Student: The target is ribosome silencing factor from Desulfonatronovibrio: MNDKPESLKKVNIILNNKLKMLGGLLSDKKARDILLFNVSNYSSVFEGIIVATAHGNRHCRALADHLLDEIKKQNLEYLGMEGYQEGEWILLDLNEIIIHLFTEETRLFYNLEGFWTKGSKIELTETPGTNS

The starting antibody Fv, numbered sequentially along each chain, is: VH: DVQLQESGPSLVKPSQTLSLTCSVTGDSIIRDFWSWIRKFPGNRLEYMGYVLGGPYNRYNPSLKSRISITRDTSKNQYYLDLNSVTTEDTATYYCANVELDYWGQGTLVTVSA VL: DIVLTQSPATLSVTPGNSVSLSCRASQSVSNNLHWYQQKSHESPRLLIKFASVSQSGIPSRFSGSGSGTDFTLSINSVETEDFGMYFCQQSKNRRITFGGGTKLEIK

Folding the sequences together gives this model.
Amino acid sequence: MNDKPESLKKVNIILNNKLKMLGGLLSDKKARDILLFNVSNYSSVFEGIIVATAHGNRHCRALADHLLDEIKKQNLEYLGMEGYQEGEWILLDLNEIIIHLFTEETRLFYNLEGFWTKGSKIELTETPGTNS
Amino acid sequence: DVQLQESGPSLVKPSQTLSLTCSVTGDSIIRDFWSWIRKFPGNRLEYMGYVLGGPYNRYNPSLKSRISITRDTSKNQYYLDLNSVTTEDTATYYCANVELDYWGQGTLVTVSA
Amino acid sequence: DIVLTQSPATLSVTPGNSVSLSCRASQSVSNNLHWYQQKSHESPRLLIKFASVSQSGIPSRFSGSGSGTDFTLSINSVETEDFGMYFCQQSKNRRITFGGGTKLEIK
Repeated sequence: MNDKPESLKKVNIILNNKLKMLGGLLSDKKARDILLFNVSNYSSVFEGIIVATAHGNRHCRALADHLLDEIKKQNLEYLGMEGYQEGEWILLDLNEIIIHLFTEETRLFYNLEGFWTKGSKIELTETPGTNS
Repeated sequence: DVQLQESGPSLVKPSQTLSLTCSVTGDSIIRDFWSWIRKFPGNRLEYMGYVLGGPYNRYNPSLKSRISITRDTSKNQYYLDLNSVTTEDTATYYCANVELDYWGQGTLVTVSA
Repeated sequence: DIVLTQSPATLSVTPGNSVSLSCRASQSVSNNLHWYQQKSHESPRLLIKFASVSQSGIPSRFSGSGSGTDFTLSINSVETEDFGMYFCQQSKNRRITFGGGTKLEIK
């Protein structure tokens, strides 16, 4: 009777692991205030969301470059990127995961994480599958 | 509770820009993402796009560069601009959140010479 | 784009009888398929989210089933207030599309 709940649990674990992996990369590259959200049980439109703060425009672009390298290495789906040239708000669209890289001033101005608070927040130190 | 209401002209001439406003009450627009949908004569629904704010929007490719969706958090409103309209843009226009669980009442816009 | 094909285009039913409305996707959308009702001169109303999750305030006579490419909205014991248009909708890859609709009308 519950085949869908079991299938969704496996999909959530895989998504959460991808979020943690990408969040870890951002942490290793000194991004600040990293937030990871799984909204797939709530939103029909979005699934995984990453928000992070860069120190400035150059760092924001560098974070995006590192993510692009990792996306290629891991053979992750990649649909595109916006805002790279300005470096104030860079969005990377991985289809199931949307990554928002901000400078601090731009992040405070747009306050996008307010939408995501309805979803499940994922901690970088969490073991996959132990905290749903 | 969240309520949405469209406002704007009911008649627009071909080649002009169709401009609509969605007024949101009951919550701040910063807490959600907002979209425009239209229903053509014959009951076909078309998703037009949504706004996240700032530089990021996602538009239906069929509308190419004709469409702009923007917001004003101080007025708690968001907007549709559709450039260079033709009679084929005659439709009922709805504002809605991105999850499509809150809809405005819809406003009929006729494009006619 | 994922095309959603709804059938039949028009379904005539006597109140009290049960009906099933079909939505077929051109490729798998998993369970990311949602159902709306739109009555004359009203905005669409979300009935079912994620193929089978009934929304708050929706009468229990409405139910949804299916996954992948084939989906069904069932209405048990149709009431006169149920007549109108029914649309399916999907959001895979954030490319939102709607089905062409099924008109439910009195026989």

Tutor: Every structure and outcome here is computed, not measured in an assay.

Student: Where does VH Leu52Phe with VL Lys49Ile stand relative to the starting parent?

Tutor: Behind it in predicted binding. VH Phe52 packs against target Trp89 and Leu112, where leucine made only glancing contacts. But isoleucine cannot replace VL Lys49's hydrogen bond to the target Tyr42 backbone, which may outweigh that gain.

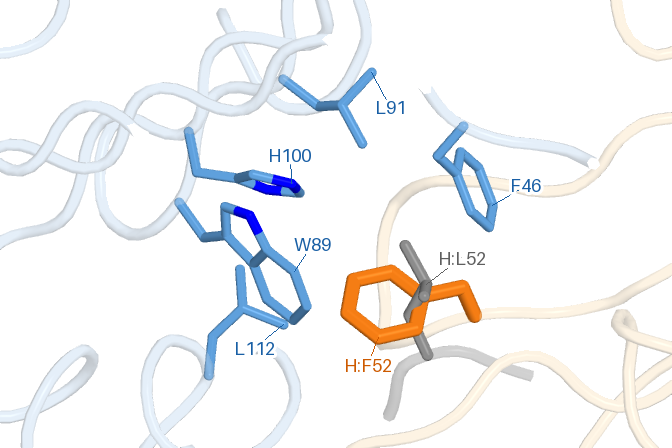
VH Leu52Phe near target Trp89 and Leu112, with the old side chain gray, the new orange and the target blue. These views use one predicted model apiece and draw its polar contacts as dashes; the text follows the consensus of the predictions, so the two can differ.

Student: How would you characterise the impact of VH Asp32Gly and Tyr50Arg with VL Asn32Glu?

Tutor: The modelled complex is greatly destabilised, with no reliable pose. In the parent, VH Asp32 rests on target Phe115, VH Tyr50 grazes target Phe46, and VL Asn32 hydrogen-bonds to the target Ser44 backbone. Any of the three mutations could be responsible.

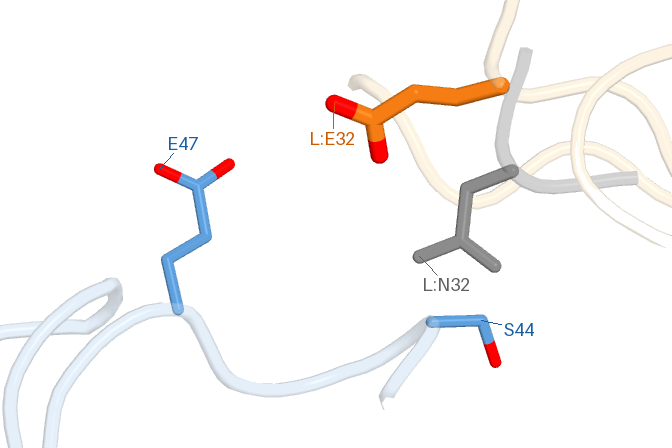
VL Asn32Glu with target Ser44 and Glu47.

Student: How would binding shift with VL Arg94Lys?

Tutor: It is predicted to weaken. Lysine keeps the charge and hydrogen-bonds to the backbone of target Val45 and Asn95, but loses arginine's salt bridge to target Asp93 and packing on target Ile98. Arginine's longer reach and flat tip probably fit better.

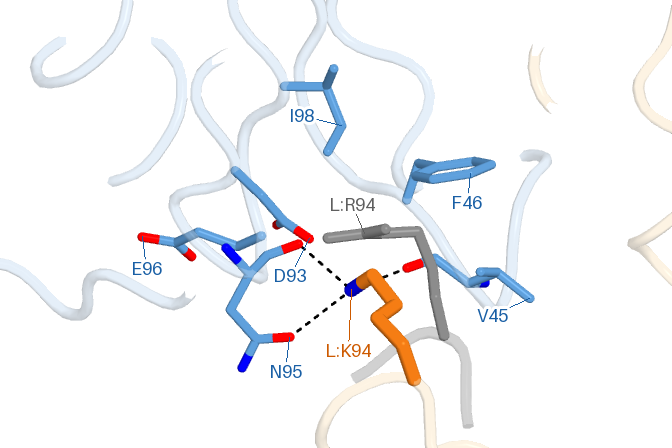
VL Arg94Lys with target Val45, Asp93, Asn95 and Ile98.

Student: What are VH Phe33Tyr, Gly54Leu and Pro55Asn likely to do?

Tutor: Enhance predicted binding, so this mutant becomes the parent. In CDR-H1, Tyr33 keeps target Phe46, gives up other hydrophobic contacts and hydrogen-bonds to target His100. In CDR-H2, Leu54 covers target Trp89 and Tyr110, and the backbone at VH 54 to 56 now bonds to target Glu82. Removing proline frees a backbone NH, which may help, though no mutation is tested alone.

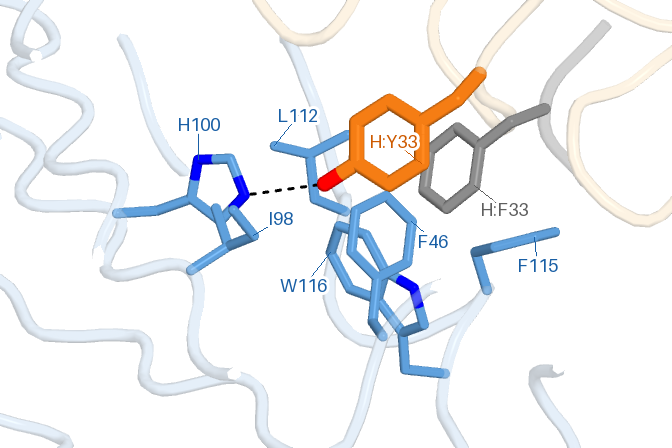
VH Phe33Tyr with target Phe46 and His100.

Student: Suppose VH Tyr33Met, Tyr56Ser and Glu99Ser were present. Would it be a poorer binder?

Tutor: Yes, far poorer in the prediction, and its placement is uncertain. Three likely anchors go together: VH Tyr33 at target His100, VH Tyr56 lying across target Gly80 to Glu82 and bonding to Asp93, and VH Glu99 bonding to target Ser43 and Ser44.

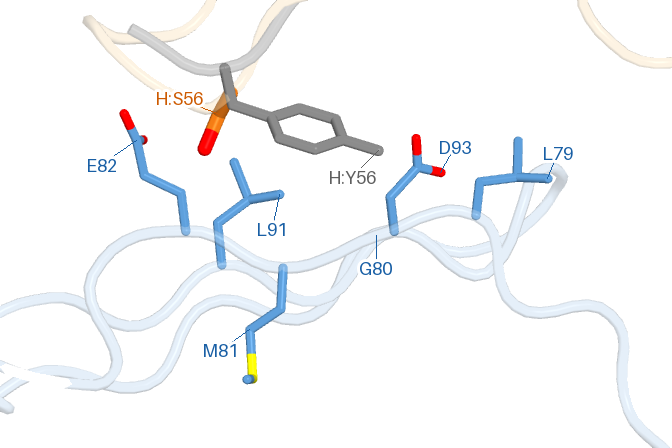
VH Tyr56Ser, laid onto the parent's pose, with target Gly80, Met81, Glu82 and Asp93.

Student: Where does VH Arg31Asn with Glu99Asp stand?

Tutor: Ahead in predicted binding, making it the new parent. VH Arg31 hardly reached the target, whereas Asn31 packs on target Gly114 and Phe115 and bonds to the backbone of Phe115 and Trp116. In CDR-H3, the shorter Asp99 preserves the bonds to both target serines. The new contacts point to VH Asn31, but the two effects aren't separated.

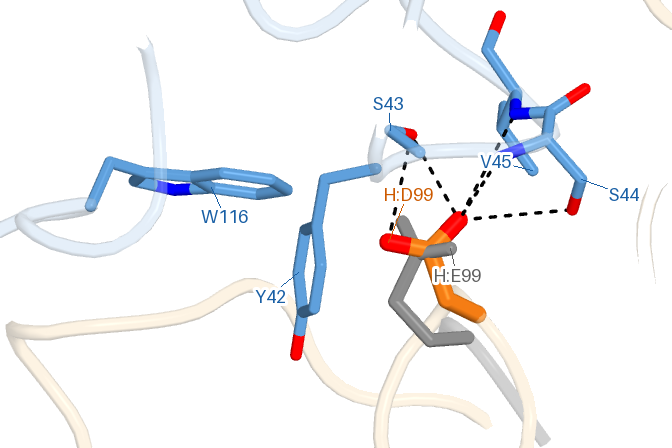
VH Glu99Asp with target Ser43 and Ser44.

Student: How do VH Tyr56Glu and Asp99Leu affect the bound state?

Tutor: It is strongly destabilised in the model, and the pose moves. VH Glu56 only brushes target Glu82, losing tyrosine's broad packing and possibly meeting repulsion from this acidic patch. VH Leu99 touches target Ser43 and Val45, but its side chain cannot hydrogen-bond.

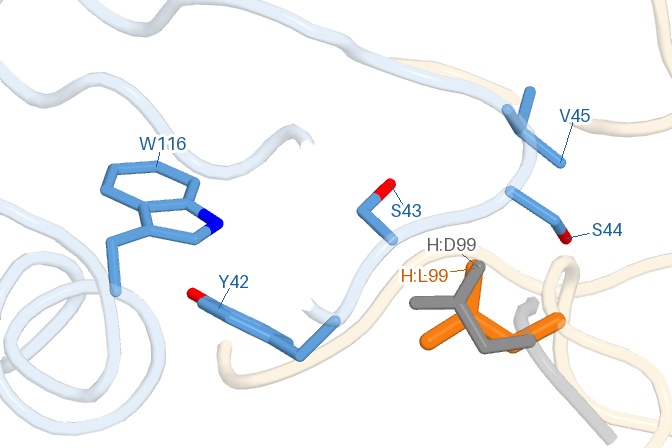
VH Asp99Leu with target Ser43, Ser44 and Val45.

Student: How would binding shift with VH Asn31Asp and Asp99Gly?

Tutor: It is expected to weaken sharply. VH Asp31 holds only a backbone bond to target Phe115, perhaps because it lacks asparagine's side-chain donor. VH Gly99 has no side chain to offer the target serines.

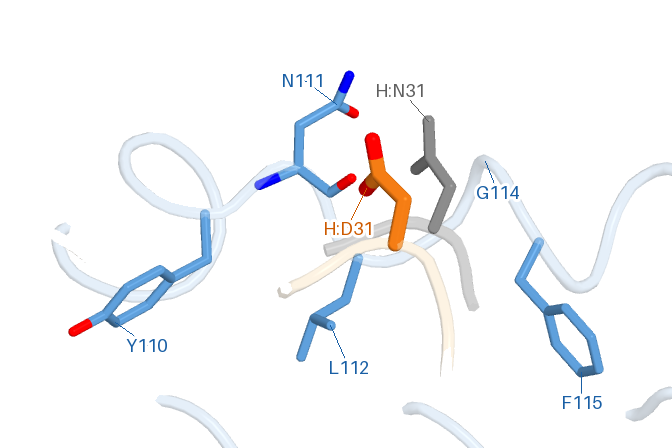
VH Asn31Asp with target Gly114 and Phe115.

Student: What's VL Ser91Ala likely to do?

Tutor: Little to predicted binding, and the parent stays. Alanine still packs on target Ser44, but loses the hydrogen bond to it and the contact with target Val45. That hydroxyl seems dispensable.

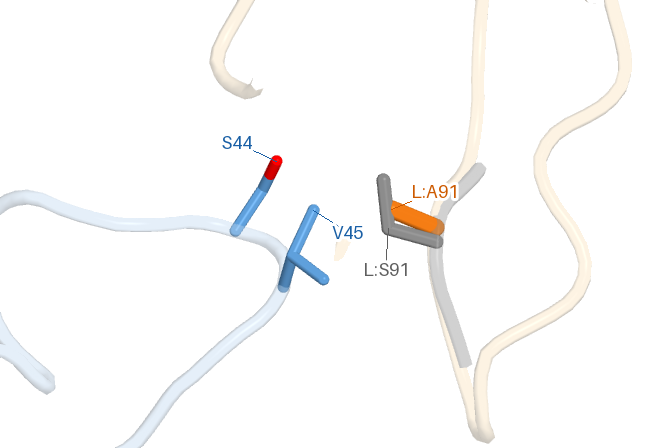
VL Ser91Ala with target Ser44 and Val45.

Student: Would VH Asp99Thr and Asp101Ser make it a poorer binder?

Tutor: Yes, by a large predicted margin. VH Thr99 packs on target Tyr42, Ser43 and Phe115 without aspartate's hydrogen bonds, and VH Ser101 loses the bond to target Tyr42. A hydroxyl seems a poor substitute for a carboxylate at one or both sites.

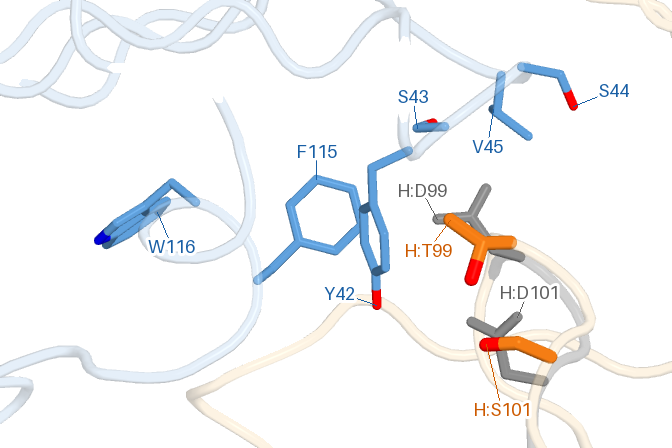
VH Asp99Thr and Asp101Ser with target Tyr42, Ser43, Ser44 and Phe115.

Student: Where does VH Ile30Tyr stand?

Tutor: Behind the parent, as predicted binding goes. Both side chains pack on target Trp89, Tyr110 and Leu112, so those contacts don't explain it. The bulkier ring may disturb neighbouring VH Asn31, which rearranges its bonds and stops packing on target Phe115.

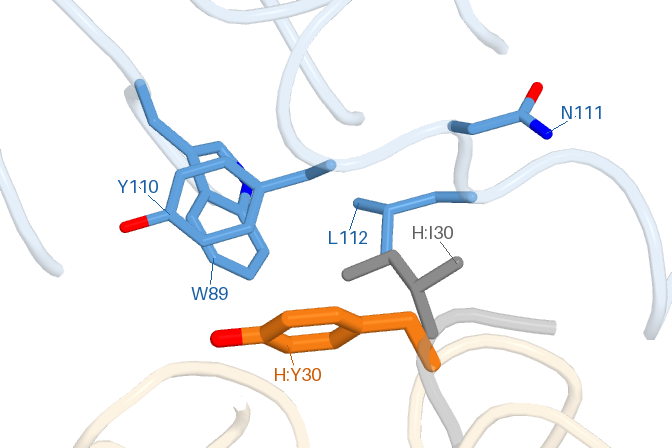
VH Ile30Tyr with target Trp89, Tyr110 and Leu112.

Student: What impact do VH Ile30Pro and Gly53Tyr have?

Tutor: The computed complex is much less stable. VH Tyr53 gains packing on target Trp89 and Leu112, but VH Pro30 loses isoleucine's hold on that same patch, and VH Asn31 loses its bond to the target Phe115 backbone. Proline may distort the loop, or tyrosine may crowd it.

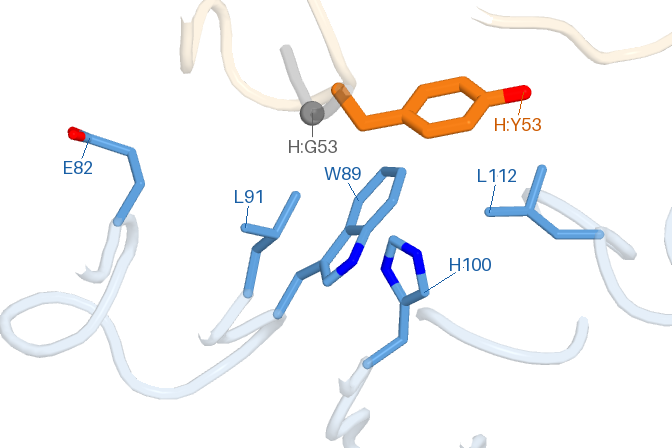
VH Gly53Tyr with target Trp89 and Leu112.

Student: How would binding shift with VH Tyr33Leu and VL Ile96Val?

Tutor: It weakens in the prediction. The parent's VH Tyr33 touches target Phe46, Ile49, Ile98, Phe115 and Trp116 and bonds to His100, while leucine keeps only Phe46. VL Ile96 merely skimmed target Val45, so the emptied pocket is the likelier cause.

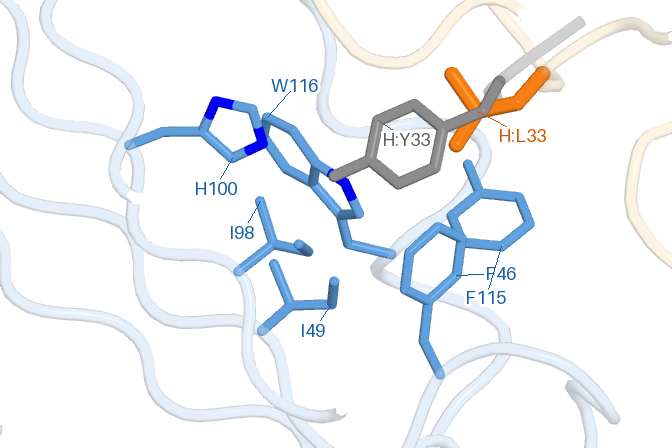
VH Tyr33Leu with target Phe46, Ile49, Ile98, His100, Phe115 and Trp116.

Student: What are VH Tyr33Leu, Leu54Phe and Tyr56Pro likely to do?

Tutor: Greatly diminish predicted binding, with a displaced pose. VH Leu33 again underfills the pocket. VH Phe54 keeps target Trp89, but neither it nor VH Pro56, which has no backbone NH, bonds to target Glu82. VH Tyr56's packing also disappears, so the CDR-H2 mutations probably deepen the loss.

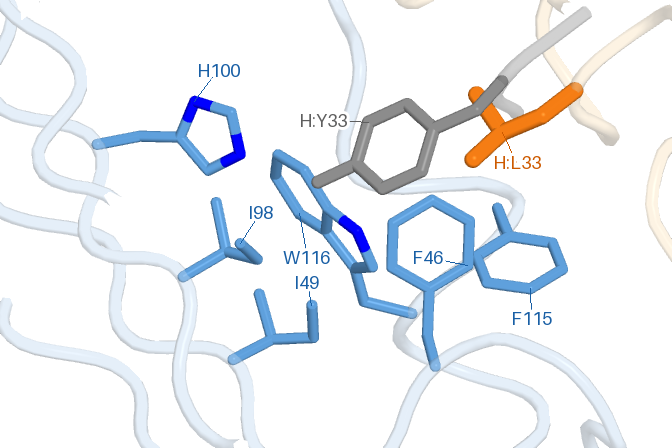
VH Tyr33Leu with target Phe46, His100 and Phe115.

Student: Would VH Tyr33His and Tyr50Arg make it a poorer binder?

Tutor: Yes, the prediction is much poorer. VH His33 keeps target Phe46 and the bond to His100 but loses the rest of the pocket, suggesting that the bond alone is insufficient. VH Arg50 loses target Phe46 and puts a charge against hydrophobic target Val45, which may also cost.

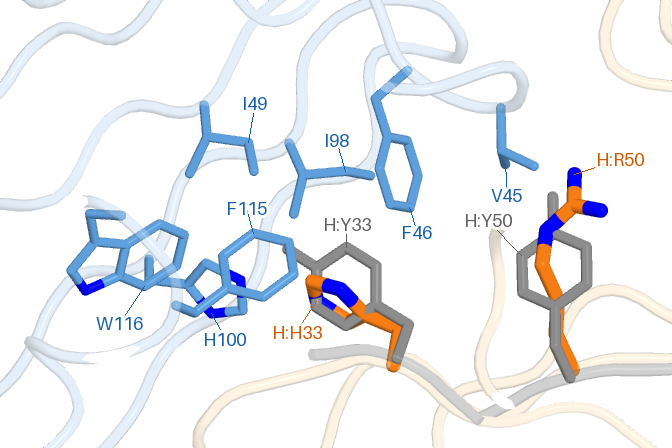
VH Tyr33His and Tyr50Arg with target Val45, Phe46 and His100.

Student: Where does VH Asn57Ala stand?

Tutor: Ahead in predicted binding, so it is carried forward. Neither side chain makes steady contact with the target. Elsewhere, VL Arg94 and Ile96 gain packing on target Val45 while other contacts lapse, so the contacts offer no clear explanation.

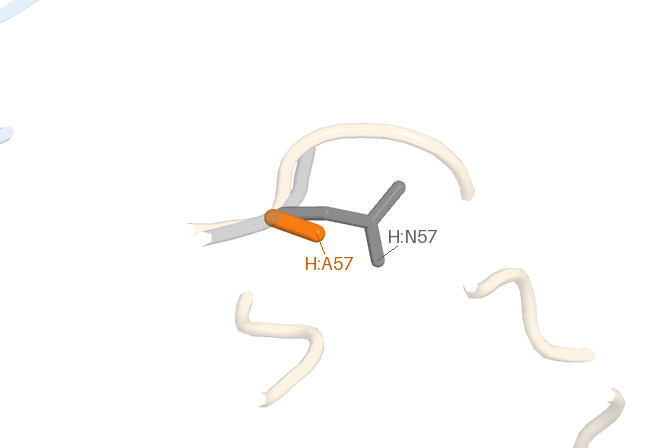
VH Asn57Ala, with no target residue close enough to draw.

Student: Which design is best overall?

Tutor: That last mutant, predicted to bind far better than the start, with a confidently modelled interface. It carries VH Arg31Asn, Phe33Tyr, Gly54Leu, Pro55Asn, Asn57Ala and Glu99Asp, with VL unchanged: VH: DVQLQESGPSLVKPSQTLSLTCSVTGDSIINDYWSWIRKFPGNRLEYMGYVLGLNYARYNPSLKSRISITRDTSKNQYYLDLNSVTTEDTATYYCANVDLDYWGQGTLVTVSA VL: DIVLTQSPATLSVTPGNSVSLSCRASQSVSNNLHWYQQKSHESPRLLIKFASVSQSGIPSRFSGSGSGTDFTLSINSVETEDFGMYFCQQSKNRRITFGGGTKLEIK

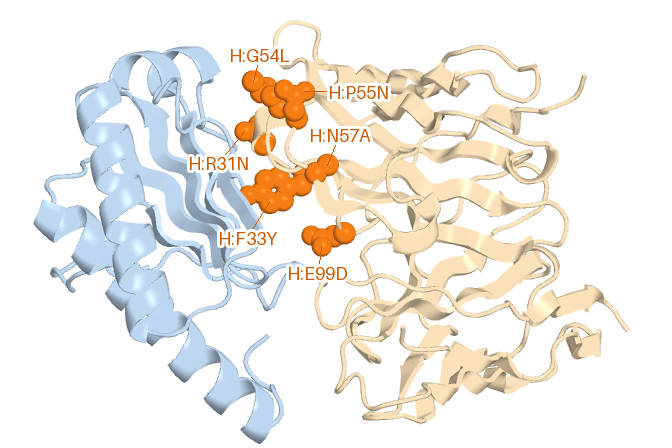
The final complex, with the target pale blue, the binder pale orange and side chains that differ from the start as orange spheres.

Student: What does this target want from a binder?

Tutor: The predictions favor tyrosine at VH 33, filling the pocket around target Phe46 and bonding to His100, and tyrosine at VH 56, spanning the target strand around Glu82, with the CDR-H2 backbone free to hydrogen-bond there. They favor a carboxylate at VH 99 for the target Ser43 and Ser44 loop, and asparagine at VH 31 for the backbone near target Phe115. Much of this is inferred from combined mutations.

Single mutations support isoleucine over tyrosine at VH 30 and arginine over lysine at VL 94, while VL 91 tolerates alanine. The changes to avoid, judging by the mutants that carry them, are smaller side chains at VH 33 or 56, uncharged ones at VH 99, arginine at VH 50, and proline at VH 30 or 56.